Mutating an antibody Fv against the β-L-arabinobiosidase HypBA2

The starting design was an antibody Fv that lay across a patch of strands and neighbouring loops on β-L-arabinobiosidase (HypBA2) from Bifidobacterium longum subsp. longum. Nothing was measured at the bench, so every structure and every effect on binding is a computed prediction.

Target sequence: TNVDSASKSTTNVAKDADVTGTTYAEKDTNYPAKNAVDGKTVMESFWGTKGSENKTDTLNIKFKDGKQKIDDIRLYFYQSSSSQTISGYAEPANYKLEYQKDDGTWAPIADQVRTPNYAGANYNRIQFTPVETTTIRVTFTPQAGMAVGVKEIEAYNT

Starting design: VH: QVQLVQSGAEVKKPGASVKVSCKAFGYTFTGHYLHWVRQAPGQGLEWVGWINPDSGDTNYAQKFQGRVTMTRDTSISTAYMELSRLRSDDTAVYYCARVRWGYDAFDIWGQGTMVTVSS VL: DIQMTQSPSSVSASVGDRVTIACRASESISSYLNWYQQRPGKAPQLLIYAASRLQSGVPSRFSGSGSGTDFTLTINSLQPEDFATYYCQQSWYYPWTFGGGTKLEIK

Binder residues carry H: or L: for the heavy or light chain, and target residues have no prefix. Numbering runs sequentially along each chain and follows no antibody scheme.

The light chain covered the strands. L:Y32 lay against K96, E98 and P108, L:W92 rested on K96 and T139, and L:Y93 reached K55 and T56. Hydrogen bonds joined L:S30 to E98 and the L:S91 backbone to K96. From CDR-H3, H:D104 formed a salt bridge with K96, H:R100 paired with D111, and H:W101 lay against R114, N117 and Y118. CDR-H1 and CDR-H2 also gathered around the loop carrying N117 and Y118. Each candidate was made from the current lead, initially this design.

1. Bearing H:D54->N, the Fv was predicted to bind with about the same strength. The CDR-H2 aspartate had hydrogen-bonded to Y118 and rested against it, whereas the neutral asparagine only grazed it. Elsewhere, H:G102 gained main-chain hydrogen bonds with D111 and Q112, which may have offset the loss. The mutation was not kept.

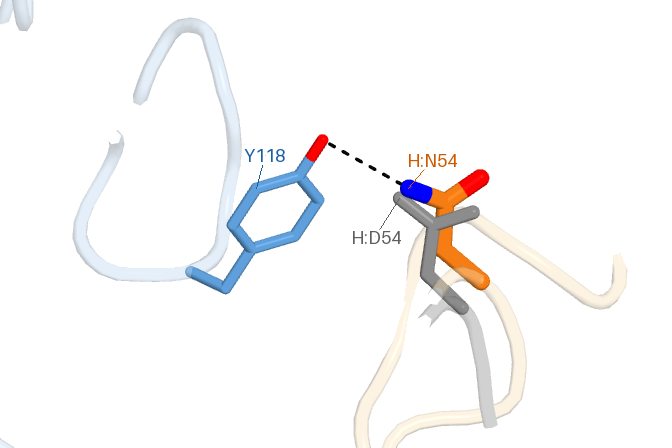
H:D54->N beside Y118, with the old side chain in gray, the new one in orange and the target in blue. The close-ups each come from a single predicted structure, whose polar contacts are dashed; some don't hold up in repeat predictions, and the text doesn't count them.

2. L:W92->Y, compared with the current lead, produced far looser predicted binding. The CDR-L3 tryptophan had covered K96 and T139, and with tyrosine the Fv could not be placed reliably on the target. The broad indole probably supplied a surface for the lysine's aliphatic stem that a smaller ring could not match. Tryptophan stayed.

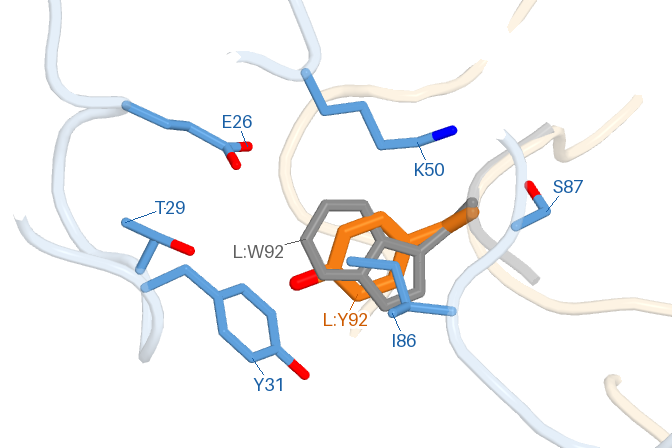
L:W92->Y, with the old binder laid onto the new pose and target residues E26, T29, Y31, K50, I86 and S87 drawn.

3. H:R100->K + H:D104->W was predicted to leave the Fv a poorer binder. These CDR-H3 mutations removed the salt bridges to D111 and K96, along with the aspartate's hydrogen bond to N94. The Fv adopted a different pose, in which the lysine had no stable partner and the tryptophan met K50, G88, M146, A147 and the G145 backbone. Losing the acid opposite K96 was a plausible cause, though neither mutation was tried alone. Both were dropped.

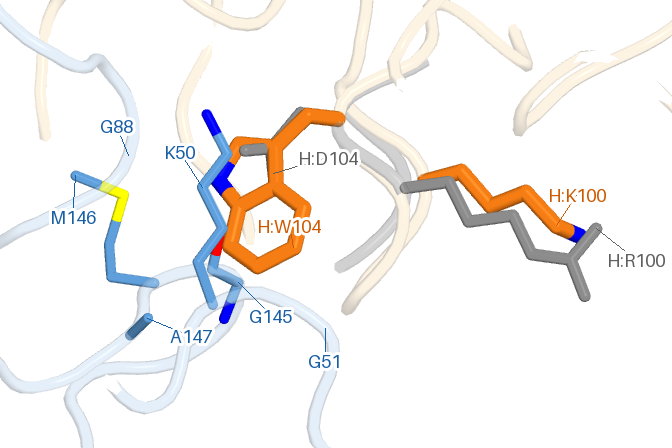
H:R100->K + H:D104->W, with the old binder laid onto the new pose near target residues K50, G88, G145, M146 and A147.

4. With H:D54->N + H:D57->N, the Fv was predicted to bind more strongly, and this candidate became the current lead. The contacts did not explain the gain. H:N54 only brushed N117 and Y118, heavy position 57 had no lasting partner before or after, and H:Y33 came away from Y118. Since H:D54->N alone had been neutral, the second mutation or the combined removal of negative charge from CDR-H2 may have mattered.

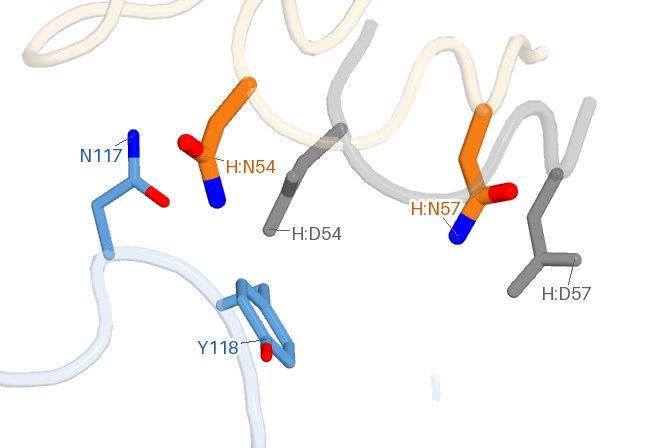
H:D54->N + H:D57->N, shown with N117 and Y118.

5. H:N57->D + L:W96->Y gave modelled binding equivalent to that of the current lead. The restored aspartate made no persistent contact, while the CDR-L3 tyrosine hydrogen-bonded to N94, which the tryptophan had not engaged. Further hydrogen bonds appeared at N117, Y118 and the I109 backbone without a net benefit, and the lead stood.

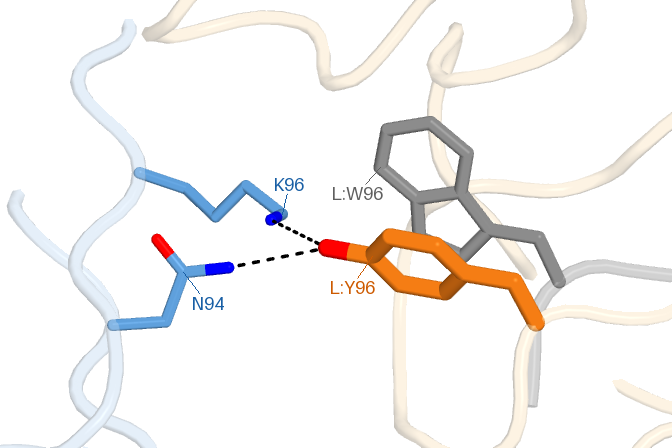
L:W96->Y, shown with N94 and K96.

6. Against the current lead, H:N57->D + H:R100->P was predicted to leave binding essentially unchanged, and it was set aside. Neither position held the target before or after, as H:R100 had already lost its salt bridge in this lead. That may be why even proline was tolerated. Restoring H:D57 had again cost nothing evident, which cautioned against a simple charge explanation for candidate 4.

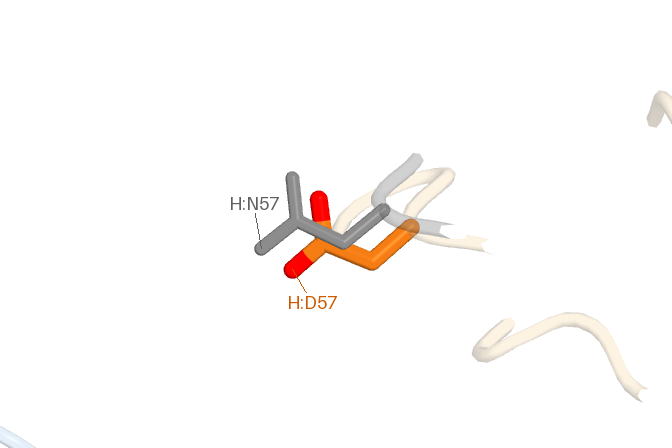
H:N57->D, with no target residue near enough to draw.

7. Carrying H:G102->S + L:W96->Y, the Fv was expected to bind about as strongly as before. Serine settled against Q112, which the CDR-H3 glycine had only skimmed, and the tyrosine lightly touched N94 and K96. CDR-H1 gained contacts with N117 and Y118, but the salt bridge from H:D104 to K96 was lost, perhaps cancelling them. Neither mutation was carried forward.

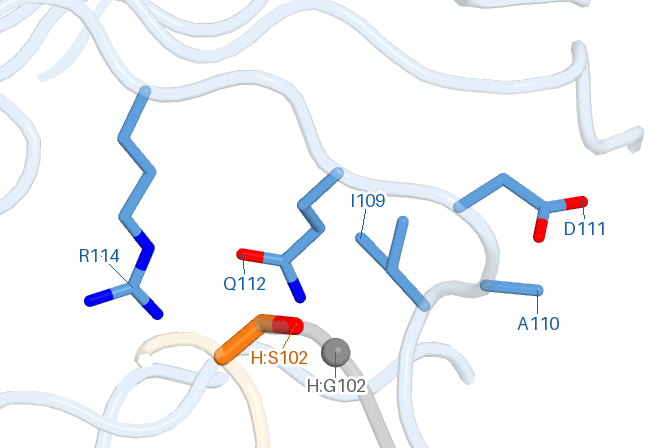
H:G102->S, shown with I109, A110, D111, Q112 and R114.

8. H:R100->W + H:W101->Y produced tighter predicted binding and became the current lead. H:W100, like the arginine, had no settled contact. At heavy position 101, the indole had lain on R114 and N117, whereas the tyrosine lay on N117 and Y118. CDR-H1 also gained hydrogen bonds, from the H:T30 backbone to Y118 and from H:H32 and the H:G31 backbone to N117. The smaller ring may have let that loop seat more closely, but the two mutations were not separated.

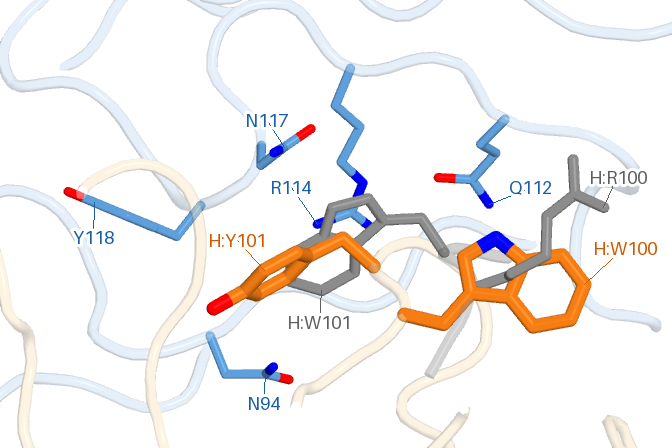
H:R100->W + H:W101->Y, shown with N94, Q112, R114, N117 and Y118.

9. H:Y33->A + L:Y93->T was predicted to leave the Fv neither a better nor a poorer binder. Alanine gave up the CDR-H1 ring's contact with Y118, and threonine only grazed K55 and T56 where the CDR-L3 tyrosine had leaned on K55. Some CDR-H1 hydrogen bonds also went, while H:N54 engaged Y118 and L:D1 formed a salt bridge with K55. Neither ring seemed essential, and the lead remained.

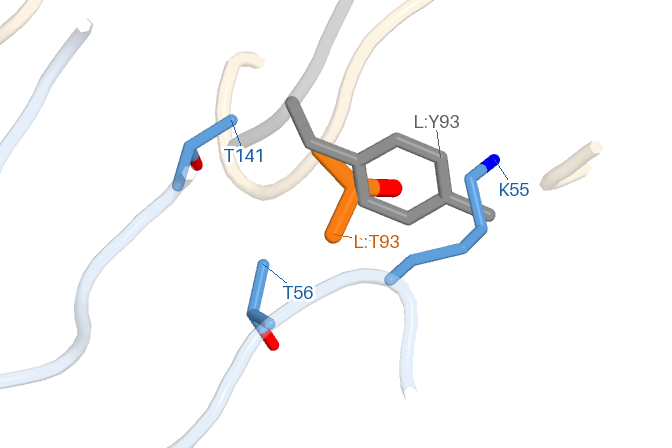
L:Y93->T, shown with K55, T56 and T141.

10. Bearing L:Y93->T + L:W96->Y, the Fv bound with much the same computed strength. Threonine again loosened the contact with K55, and either aromatic residue at light position 96 merely brushed N94 and K96. Heavy-chain contacts grew at P108, Q112 and R114 and thinned at N117 and Y118, apparently an even exchange. The pair was not adopted.

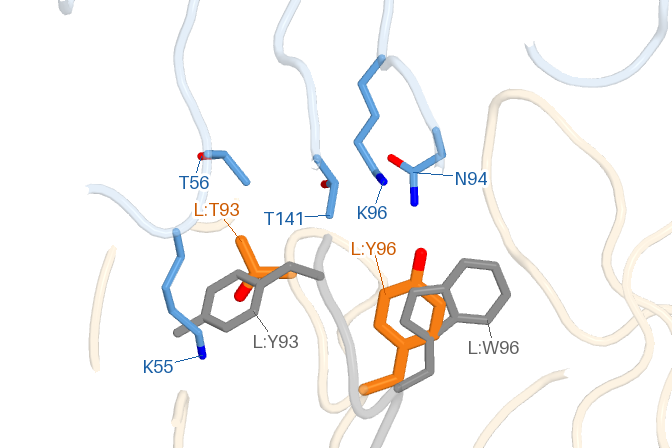
L:Y93->T + L:W96->Y, shown with K55, T56, N94, K96 and T141.

11. H:H32->Y + H:G102->A, compared with the current lead, produced looser predicted binding and was not kept. Locally, both mutations looked reasonable: the tyrosine preserved the histidine's hydrogen bond to N117 and added packing there, while the alanine methyl met Q112. However, H:G31 lost its backbone bond to N117, H:N52 left Y118 and H:Y103 left A110. The added bulk may have unsettled these neighbours, although other contacts formed and the cause remained uncertain.

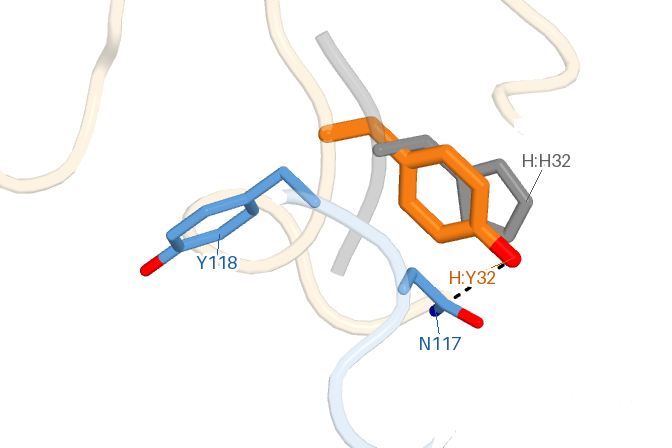
H:H32->Y, shown with N117 and Y118.

12. H:H32->Y + H:V99->I + H:Y101->H + H:G102->A was predicted to make the Fv a better binder, and all four mutations entered the current lead. H:H101 kept the packing on N117 and Y118 and added a hydrogen bond from its backbone to R114. H:A102 fitted against Q112 and R114, and H:Y32 both bonded to and lay against N117. H:Y103 left A110 and bonded to the backbone of I109 and Q112, while H:D104 lost its bond to N94. Only H:V99->I and H:Y101->H distinguished this candidate from the previous one, so one or both reversed the outcome. The compact histidine may have let CDR-H3 settle closer, though H:I99, without any stable target contact, could have shaped the loop from within.

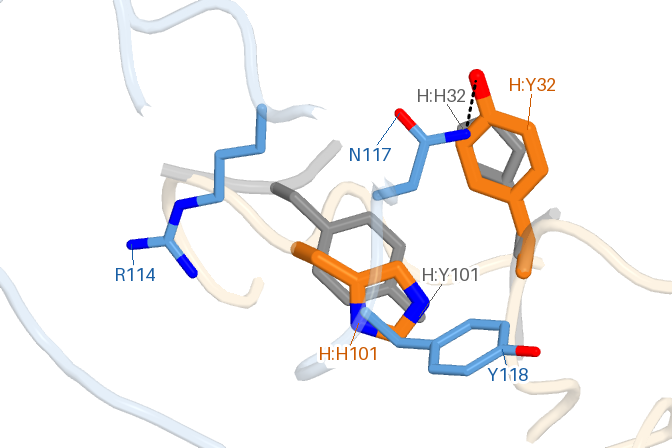
H:H32->Y + H:Y101->H, shown with R114, N117 and Y118.

13. With L:Y93->T + L:W96->Y placed on this lead, predicted binding strength was about unchanged. Threonine once more made only glancing contact with K55 and T56, as did the tyrosine with N94 and K96. The L:Y94 backbone gained a hydrogen bond to K55, while H:N54 lost its bond to Y118. Both positions again looked permissive, and the light chain stayed as it was.

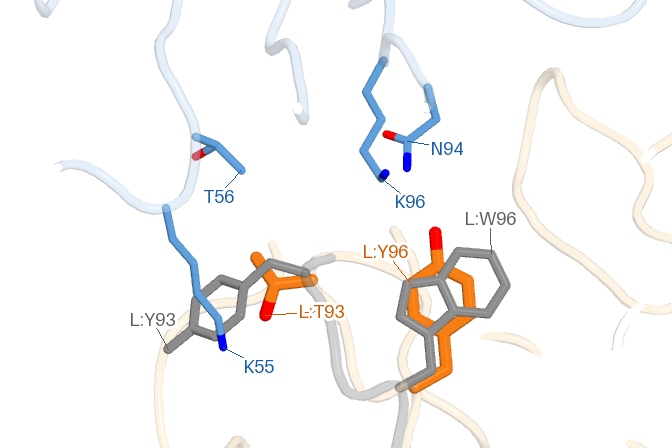
L:Y93->T + L:W96->Y, shown with K55, T56, N94 and K96.

14. H:N54->I produced equivalent modelled binding and was not retained. The isoleucine side chain could not keep the asparagine's hydrogen bond to Y118 and scarcely reached that residue. H:Y32 also lost its bond to N117, while L:D1 paired with K55 and L:R53 bonded to the P108 backbone. As in candidate 1, a hydrogen bond from heavy position 54 appeared dispensable.

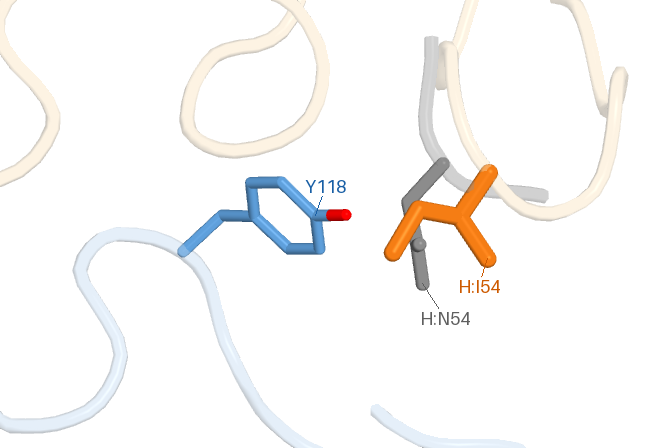
H:N54->I, shown with Y118.

The best design overall was candidate 12, which had a confidently modelled interface and was predicted to bind far better than the start. Its net mutations were H:H32->Y + H:D54->N + H:D57->N + H:V99->I + H:R100->W + H:W101->H + H:G102->A.

Final design: VH: QVQLVQSGAEVKKPGASVKVSCKAFGYTFTGYYLHWVRQAPGQGLEWVGWINPNSGNTNYAQKFQGRVTMTRDTSISTAYMELSRLRSDDTAVYYCARIWHAYDAFDIWGQGTMVTVSS VL: DIQMTQSPSSVSASVGDRVTIACRASESISSYLNWYQQRPGKAPQLLIYAASRLQSGVPSRFSGSGSGTDFTLTINSLQPEDFATYYCQQSWYYPWTFGGGTKLEIK

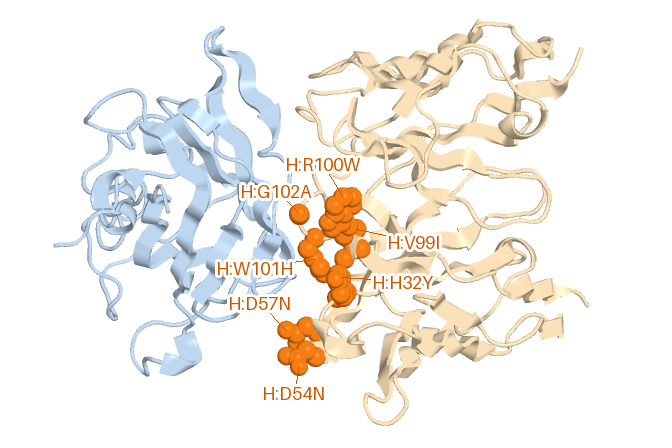
The whole final complex, with the target in pale blue, the binder in pale orange and side chains that differ from the start as orange spheres.

On the target's strands, the predictions favored enclosing K96 with aromatic residues and an acid: L:Y32, L:W92 and H:D104, with L:S30 bonding to nearby E98. Along the stretch from I109 to Y118, they favored a close-fitting CDR-H3. That meant a compact ring at heavy position 101, a small residue at 102, and a tyrosine at 103 bonding to the target backbone, while H:G31 and H:Y32 held N117.

Heavy positions 33, 54 and 100 and light positions 93 and 96 accepted other side chains with little predicted effect, although neutral amides at heavy positions 54 and 57 were favored as a pair. The mutations to avoid were L:W92->Y, the exchange of H:D104 for a bulky aromatic alongside H:R100->K, and H:H32->Y + H:G102->A without the accompanying changes at heavy positions 99 and 101. Extra hydrogen bonds alone were a poor guide, and every predicted gain came from heavy-chain mutations made in combination.